The starting design was a 65-residue helical minibinder set against bacterial holo-[acyl-carrier-protein] synthase. Structures and binding outcomes alike came from prediction, and nothing was measured.

Target sequence: MIIGVGTDLVEIARIAQSIERLGERFIDRILTAAEKERWSEISNLEKANSFVAKRFAAKEAAVKALGTGIGLGVSFQHFNVSNLPSGQPVLTVDESIIARYDFPVSWHLSLTDEKAYAQAFVILESK

Starting binder: QDLTPEQRKALYDYFKEEAKERIKNPKHVEELADYVILMLYAYPPEEAVRKIKERLEQVVEIENQ

Co-folded model of the target and the binder:
Amino acid sequence: MIIGVGTDLVEIARIAQSIERLGERFIDRILTAAEKERWSEISNLEKANSFVAKRFAAKEAAVKALGTGIGLGVSFQHFNVSNLPSGQPVLTVDESIIARYDFPVSWHLSLTDEKAYAQAFVILESK
Amino acid sequence: QDLTPEQRKALYDYFKEEAKERIKNPKHVEELADYVILMLYAYPPEEAVRKIKERLEQVVEIENQ
């Protein structure tokens, strides 16, 4: 059963400008430690900015999929985006959020970037 | 349509004060304040303000249940 759906679109240039202006403080509000480690290894600036923009969009979309019923005490740090060897993105959610459900849940994430934008689509469903 | 740094600070202060007045739990106030920063920097001003207002109302509504 689908519990919630969320989508988000964010302009990569706005993310890039925010990184320049706020530096690590902006990054630390968005990326987990694991994500920040991966981000720091990206030498191409455009790819590094897109990496952050995709995760920003993914986490905003995930928060929307949770909706008002579970939304208290939720931050971007509760979400982690990793990749399978195939490159497929995987959304992992902090136990404190998942434990609020009396049933197991599944998260589905689709990410893309096109020219100037990063887009995310998230489905939250009961197993 | 970008906000100046001064305009961003003014909006941040405004929404943080609204949060303090309307949200009971100080932890939730700080979480909203972080969300305000993220929205004001990541989206055009009208969209950012809309997202912030919506989130604030959601938090207030949930706390009052």

The binder's second helix made most of the contact. Its Leu38 sat among the target's Phe26, Arg29, Ile30, Phe56 and Phe76, while its Asp34 paired with target Arg29 and its Tyr35 with target Glu60. The third helix reached the target's acidic Asp8 and Glu60 and the glycine-rich loop beginning at Gly67. A script chose the edits, each time working from the best design so far, called the parent sequence.

## Design 1: positions 31 and 43

The first edits were p.Glu31Gln and p.Tyr43Lys. Glu31 had hydrogen-bonded to the backbone of target Gly73. Tyr43, in the loop after the second helix, had hydrogen-bonded to target Asp8 and rested on Val10 and Phe56.

Predicted affinity was higher, and both edits were kept. Gln31 preserved the old contacts, while Lys43 formed a salt bridge with target Asp8 and a hydrogen bond to the Leu9 backbone. That charge pairing is the likelier source of the gain, though neither edit was tested alone.

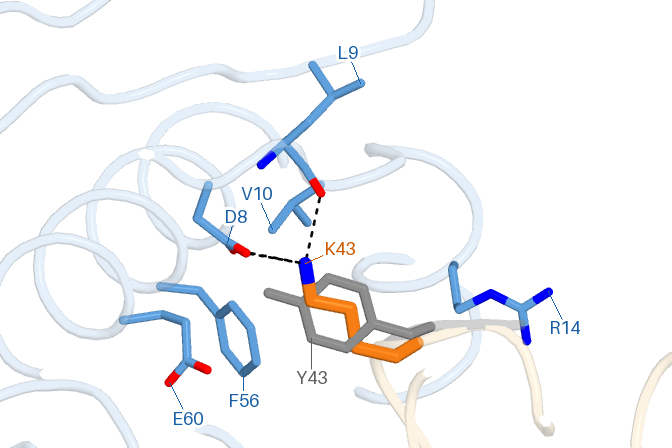
Binder edit p.Tyr43Lys near target Asp8, Leu9, Val10 and Phe56, with the old side chain gray, the new one orange and target residues blue. These views use one predicted model apiece and draw its polar contacts as dashes; only those that persist from model to model count as bonds in the text.

## Design 2: positions 35 and 41

Next came p.Tyr35Phe and p.Tyr41Leu. Tyr35 had hydrogen-bonded to target Glu60 and touched Phe76; Tyr41 had lain against target Ser18 and Leu22.

This design was predicted to bind much more weakly. Lacking a hydroxyl, Phe35 only grazed target Glu60. Leu41 kept a backbone hydrogen bond to target Ser18 and leaned on Leu22 and Phe26. The missing bond to Glu60 was a plausible cost.

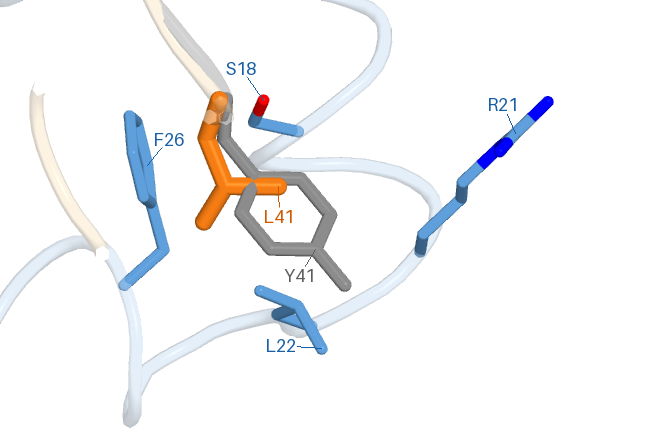
Binder edit p.Tyr41Leu beside target Ser18, Leu22 and Phe26.

## Design 3: positions 28 and 55

The edits p.His28Trp and p.Arg55Met both faced the target's glycine-rich loop, where His28 had touched Leu72 and Arg55 had bonded to the Val74 backbone.

Predicted affinity hardly moved, and the parent sequence stayed. Trp28 still touched target Leu72, and Met55 settled against Gly69 and Ile70. New nonpolar contact may have offset the lost hydrogen bond.

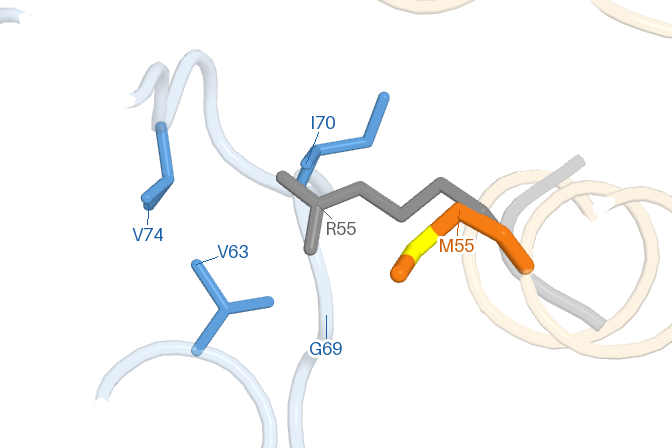
Binder edit p.Arg55Met near target Gly69, Ile70 and Val74.

## Design 4: positions 8 and 38

Here p.Arg8Lys accompanied p.Leu38Tyr. Arg8, on the first helix, had sat near the like charges of target Arg14 and Arg21, and Leu38 had filled the largely hydrophobic pocket.

By the model, this design was far less likely to bind, and it could not be placed reliably. Since lysine preserves the charge, the likelier problem was a tyrosine too bulky or polar for the pocket.

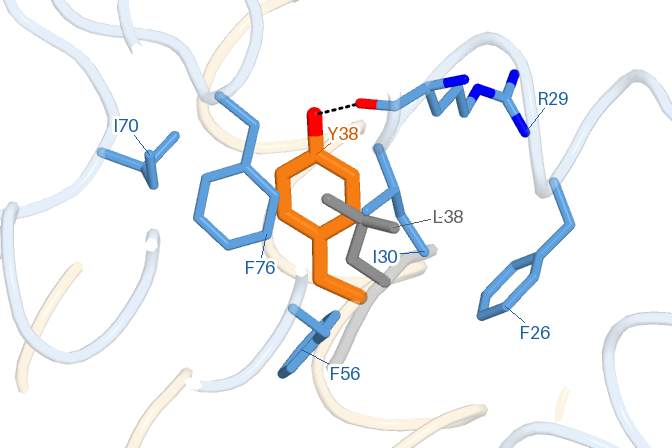
Binder edit p.Leu38Tyr among target Phe26, Ile30, Phe56 and Phe76.

## Design 5: positions 35 and 38

The pair p.Tyr35His and p.Leu38Val altered the binder's link to target Glu60 and its pocket residue together.

The result was far inferior by the score. His35 touched target Ile70 instead of Glu60, and the shorter Val38 no longer reached Phe26. A lost hydrogen bond and an underfilled pocket could both have contributed.

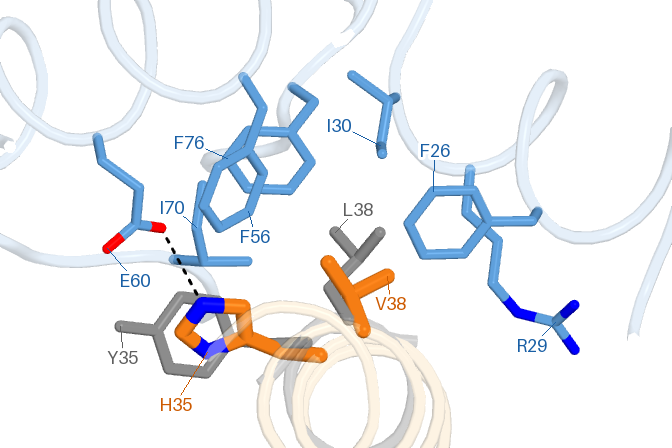
Binder edits p.Leu38Val and p.Tyr35His with target Phe26, Phe56, Glu60 and Ile70.

## Design 6: positions 43 and 62

This design carried p.Lys43Trp and p.Ile62Lys. Lys43 had paired with target Asp8, and Ile62, on the third helix, had rested on target Ile70 and Leu72.

Predicted affinity was much lower, with no dependable docking position. Tryptophan cannot form a salt bridge and lysine suits greasy neighbours poorly, so either edit might have been responsible.

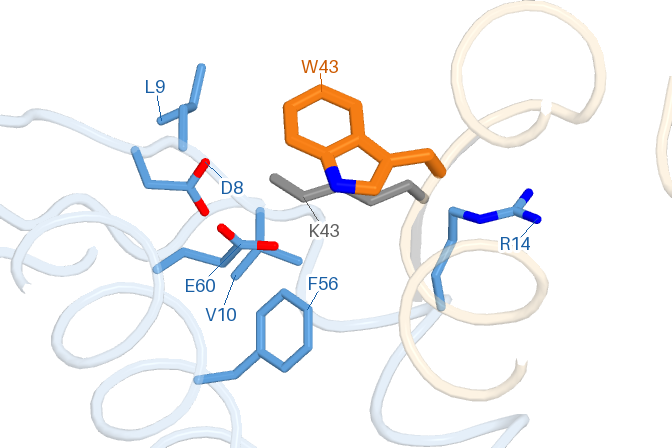
Binder edit p.Lys43Trp near target Asp8, Leu9 and Val10.

## Design 7: positions 8 and 34

With p.Arg8Gln and p.Asp34Glu, the binder gave up a positive charge near target Arg14 and Arg21 and lengthened the acid paired with target Arg29.

It was predicted to bind more weakly. Gln8 made no lasting contact, Glu34 kept the salt bridge, and binder Leu38 lost touch with target Phe26. The longer acid may have shifted the helix, but the contacts offered no clear explanation.

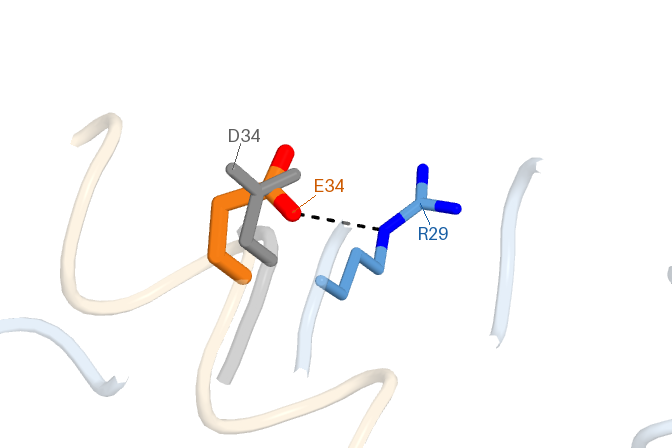
Binder edit p.Asp34Glu opposite target Arg29.

## Design 8: positions 32 and 51

The next edits were p.Leu32Ile and p.Lys51Arg. Leu32 had made no consistent target contact. Lys51, on the third helix, had bridged target Asp8 and Glu60, close to Lys64.

The model made this design more likely to bind, and it became the parent sequence. Ile32 still lacked a steady partner. Arg51 gave up target Asp8, kept Glu60 and lay against Lys64, while binder Met39 and Arg55 gained contact with target Glu60 and Val63, respectively. Arginine's broad head may have fitted more snugly, although an indirect effect of Ile32 remained possible.

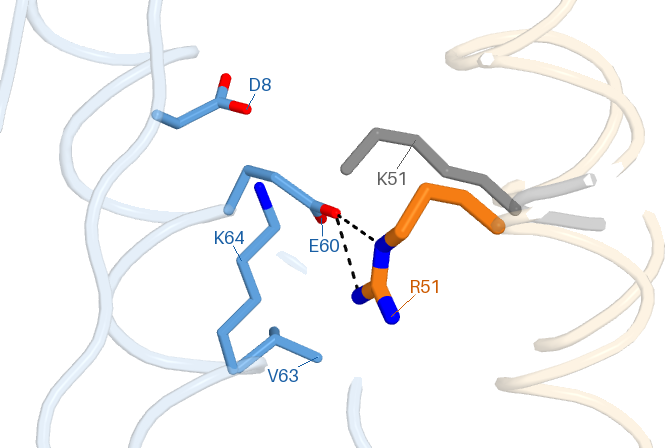
Binder edit p.Lys51Arg near target Asp8, Glu60 and Lys64.

## Design 9: positions 28 and 51

Then came p.His28Glu and p.Arg51Tyr. His28 had touched target Leu72 and Gly73, and Arg51 had paired with target Glu60.

Predicted affinity fell sharply. Glu28 retained the Leu72 contact and a bond to the Gly73 backbone. Tyr51 touched target Glu60 and hydrogen-bonded to Lys64, but had no charge for a salt bridge, which probably mattered.

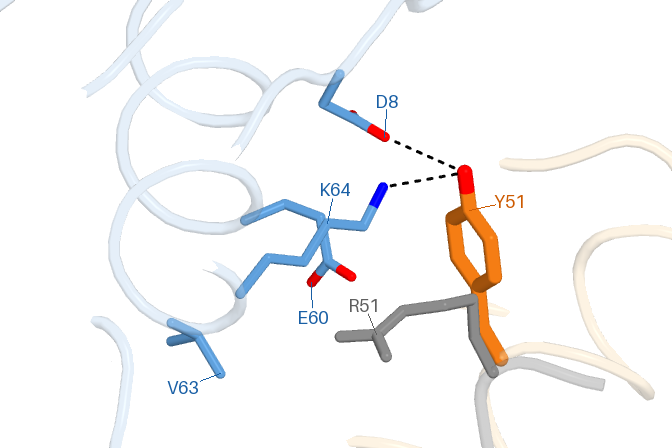
Binder edit p.Arg51Tyr beside target Glu60 and Lys64.

## Design 10: positions 28 and 43

The edits p.His28Ile and p.Lys43Asn replaced the histidine bonded to the target's Gly73 backbone and the lysine paired with target Asp8.

The design was far inferior by the score, and its placement was uncertain. Short, neutral asparagine was probably a poor substitute for lysine, though isoleucine also lacks a side chain able to hydrogen-bond.

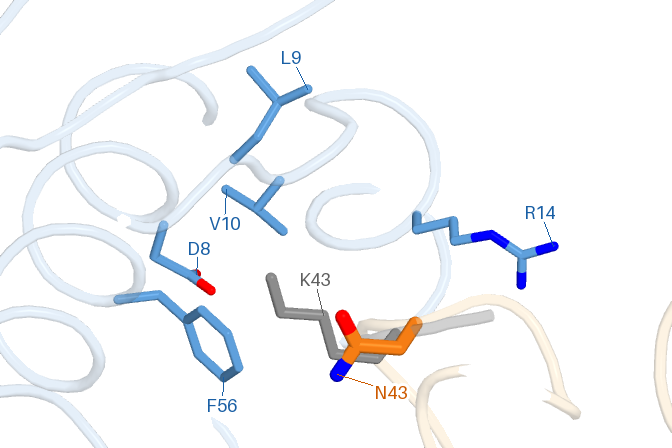
Binder edit p.Lys43Asn near target Asp8 and Leu9.

## Design 11: positions 34 and 42

Two tyrosines entered through p.Asp34Tyr and p.Ala42Tyr. Asp34 had paired with target Arg29, and Ala42 had sat against target Phe56.

The binder was much less likely to bind, by the model, which found no convincing arrangement. The salt bridge was no longer possible, and a ring may not have fitted in alanine's space.

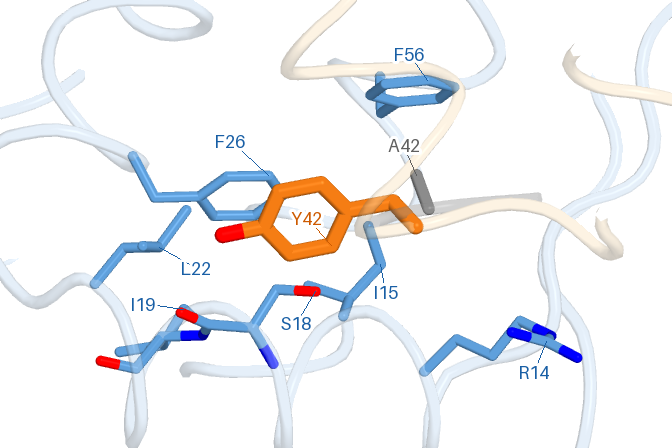
Binder edit p.Ala42Tyr, laid onto the earlier design's pose, near target Ile15, Phe26 and Phe56.

## Design 12: positions 43 and 51

Together, p.Lys43Tyr and p.Arg51Ser replaced the binder's partners for target Asp8 and Glu60.

Binding was predicted to be far weaker. Tyr43 recovered its original contacts with target Asp8, Val10 and Phe56, while Ser51 held no steady contact. Leaving both target acids without a salt bridge was the likely cause.

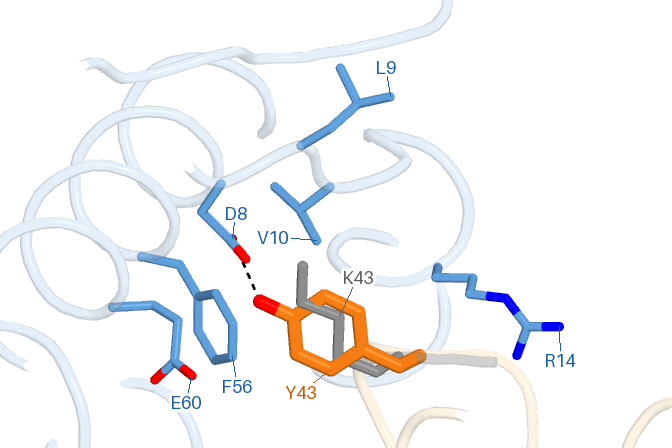
Binder edit p.Lys43Tyr beside target Asp8, Val10 and Phe56.

## Design 13: positions 31 and 41

This design combined p.Gln31Ala and p.Tyr41Lys. Gln31 had touched target Gly73, and Tyr41 had covered target Ser18 and Leu22.

Predicted affinity was far lower, and no trustworthy complex emerged. Lysine may have been unwelcome on a target helix already bearing Arg14 and Arg21, while alanine offered the loop less surface.

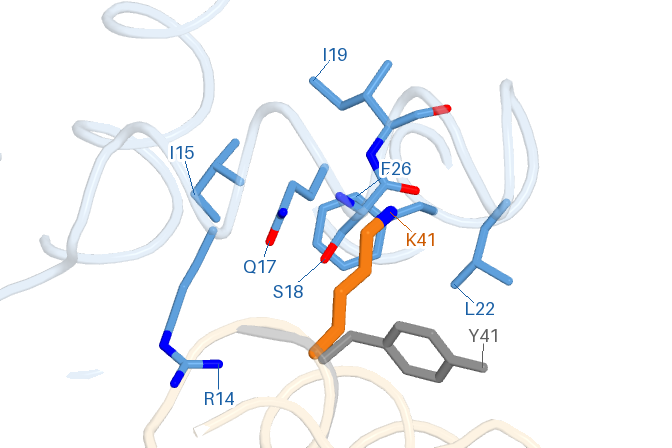
Binder edit p.Tyr41Lys, laid onto the earlier design's pose, near target Arg14, Ser18 and Leu22.

## Design 14: positions 8 and 55

The edit p.Arg8Asp reversed the charge near target Arg14 and Arg21, and p.Arg55Phe replaced a residue resting on target Val63.

The design proved far inferior by the score. The binder's new Asp8 did pair with target Arg21, and Phe55 met target Ile70 and Gly71. However, binder His28 and Gln31 no longer lay against target Gly73, and Tyr35 lost its bond to target Glu60. The rigid ring may have disturbed the fit along the loop.

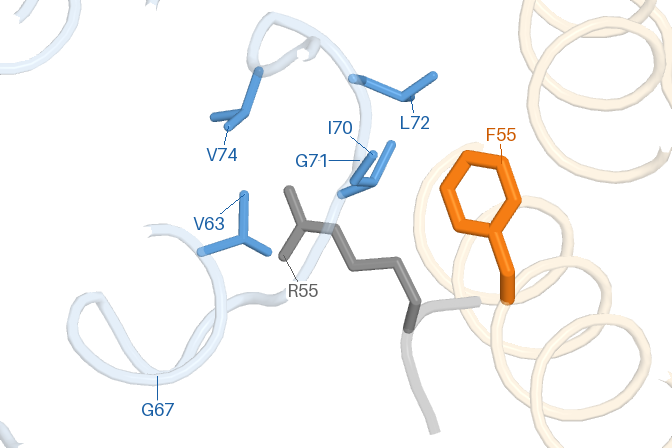
Binder edit p.Arg55Phe near target Val63, Ile70 and Gly71.

## Design 15: positions 38 and 45

Here the edits were p.Leu38Lys and p.Pro45Val. Leu38 had occupied the pocket, while Pro45, at the start of the third helix, had only brushed target Arg14.

The model rated binding far less likely and gave no reliable placement. Burying a charge among phenylalanines probably cost most, though losing proline could also have changed the helix.

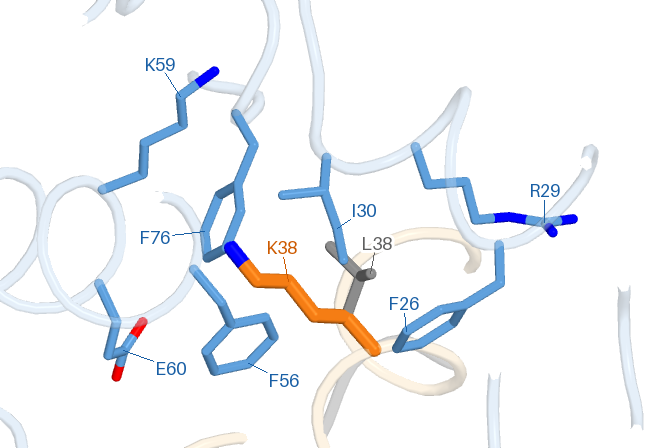
Binder edit p.Leu38Lys, laid onto the earlier design's pose, among target Phe26, Ile30, Phe56 and Phe76.

## Design 16: position 55

A single edit, p.Arg55Gln, shortened and neutralized the residue lying on target Val63.

This design was predicted to bind more tightly and became the parent sequence. Gln55 touched target Gly69 and hydrogen-bonded to the Ile70 backbone. Binder Gln58 gained a bond to the target's Gly67 backbone, and binder Gln31 and Tyr35 reached target Gly71 and Ile70, respectively. Glycine-rich loops expose their backbone, and a modest amide apparently suited this one.

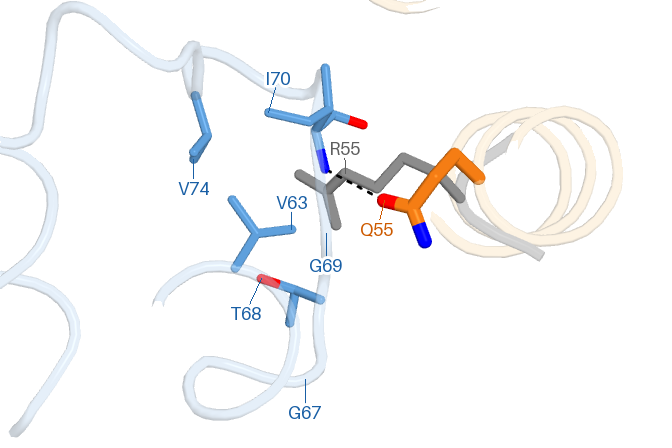
Binder edit p.Arg55Gln near target Val63, Gly69 and Ile70.

## Design 17: positions 35 and 42

Next were p.Tyr35Met and p.Ala42Val. Tyr35 had contacted target Glu60, Ile70 and Phe76; Ala42 had touched only target Phe56.

Predicted affinity was lower. Val42 added contacts with target Val10, Ile15 and Phe26, but Met35 retained only Ile70. As with phenylalanine and histidine at this position, the bond to Glu60 disappeared, and extra packing seemingly did not compensate.

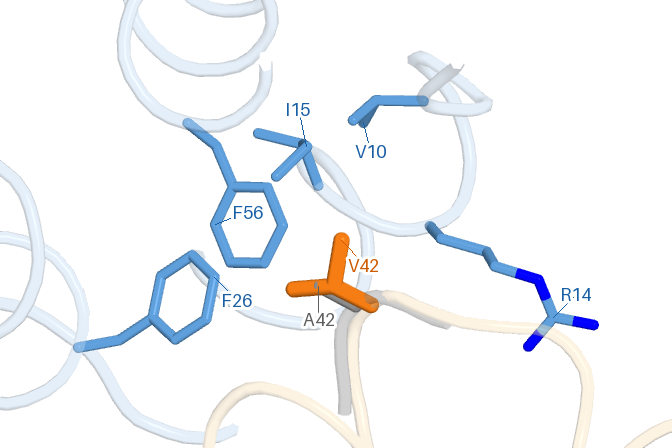
Binder edit p.Ala42Val among target Val10, Ile15, Phe26 and Phe56.

## Design 18: positions 34 and 43

The pair p.Asp34Tyr and p.Lys43Glu changed the residues that had formed salt bridges with target Arg29 and Asp8.

The design was predicted to bind far more weakly. Tyr34 merely leaned on target Arg29, and Glu43 put a negative charge beside target Asp8. Binder Arg51 picked up that aspartate, apparently too little to offset the broken pairs and added repulsion.

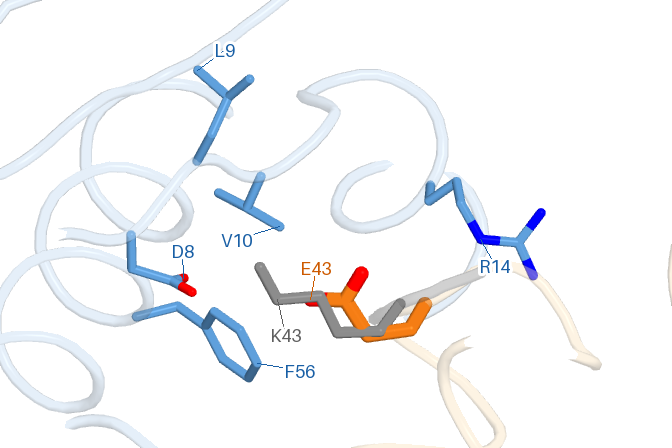
Binder edit p.Lys43Glu near target Asp8, Leu9 and Arg14.

## Design 19: position 58

The lone edit p.Gln58Lys changed a third-helix residue that had bonded to the target's Gly67 backbone and touched Thr68.

Predicted affinity was essentially unchanged, so the parent sequence stood. Lys58 made both of the same contacts, suggesting that either long hydrogen-bond donor could serve.

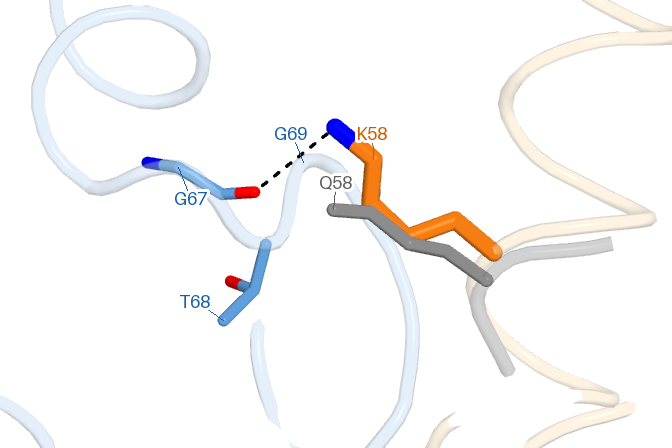
Binder edit p.Gln58Lys beside target Gly67 and Thr68.

## The resulting binder

Design 16 was the best overall, carrying p.Glu31Gln, p.Leu32Ile, p.Tyr43Lys, p.Lys51Arg and p.Arg55Gln. Its interface was confidently modelled, and its predicted affinity was far higher than the starting design's.

Final binder: QDLTPEQRKALYDYFKEEAKERIKNPKHVEQIADYVILMLYAKPPEEAVRRIKEQLEQVVEIENQ

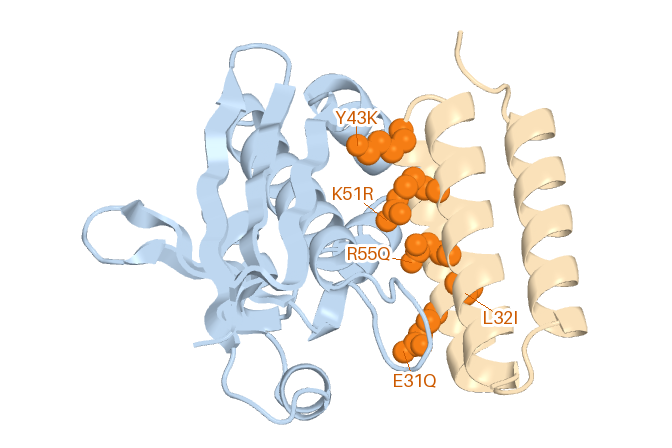
The final complex, with the target pale blue, the binder pale orange and side chains that differ from the start as orange spheres.

## What this target wants

The predictions favored a hydrophobic anchor surrounded by matched polar groups, although most edits came in pairs and their individual effects remain inferences. At the centre, they favored binder Leu38 in the pocket of target Phe26, Ile30, Phe56 and Phe76, with binder Tyr35 donating a hydrogen bond to target Glu60 and Tyr41 covering target Ser18 and Leu22.

Around that core, they favored binder Lys43 for target Asp8, Arg51 for Glu60 and Asp34 for Arg29. Along the glycine-rich loop, they favored side chains that bond to backbone: glutamine at binder position 55, the only gain traced to a single edit, glutamine at 31, and glutamine or lysine at 58.

The modelled outcomes argued against a larger, smaller or charged residue at binder position 38, losing either tyrosine, a bulky ring at 42 or 55, and removing the positive charge at 43 or 51. Extra packing or a new salt bridge did not rescue predicted affinity in designs that lost the bond between binder Tyr35 and target Glu60.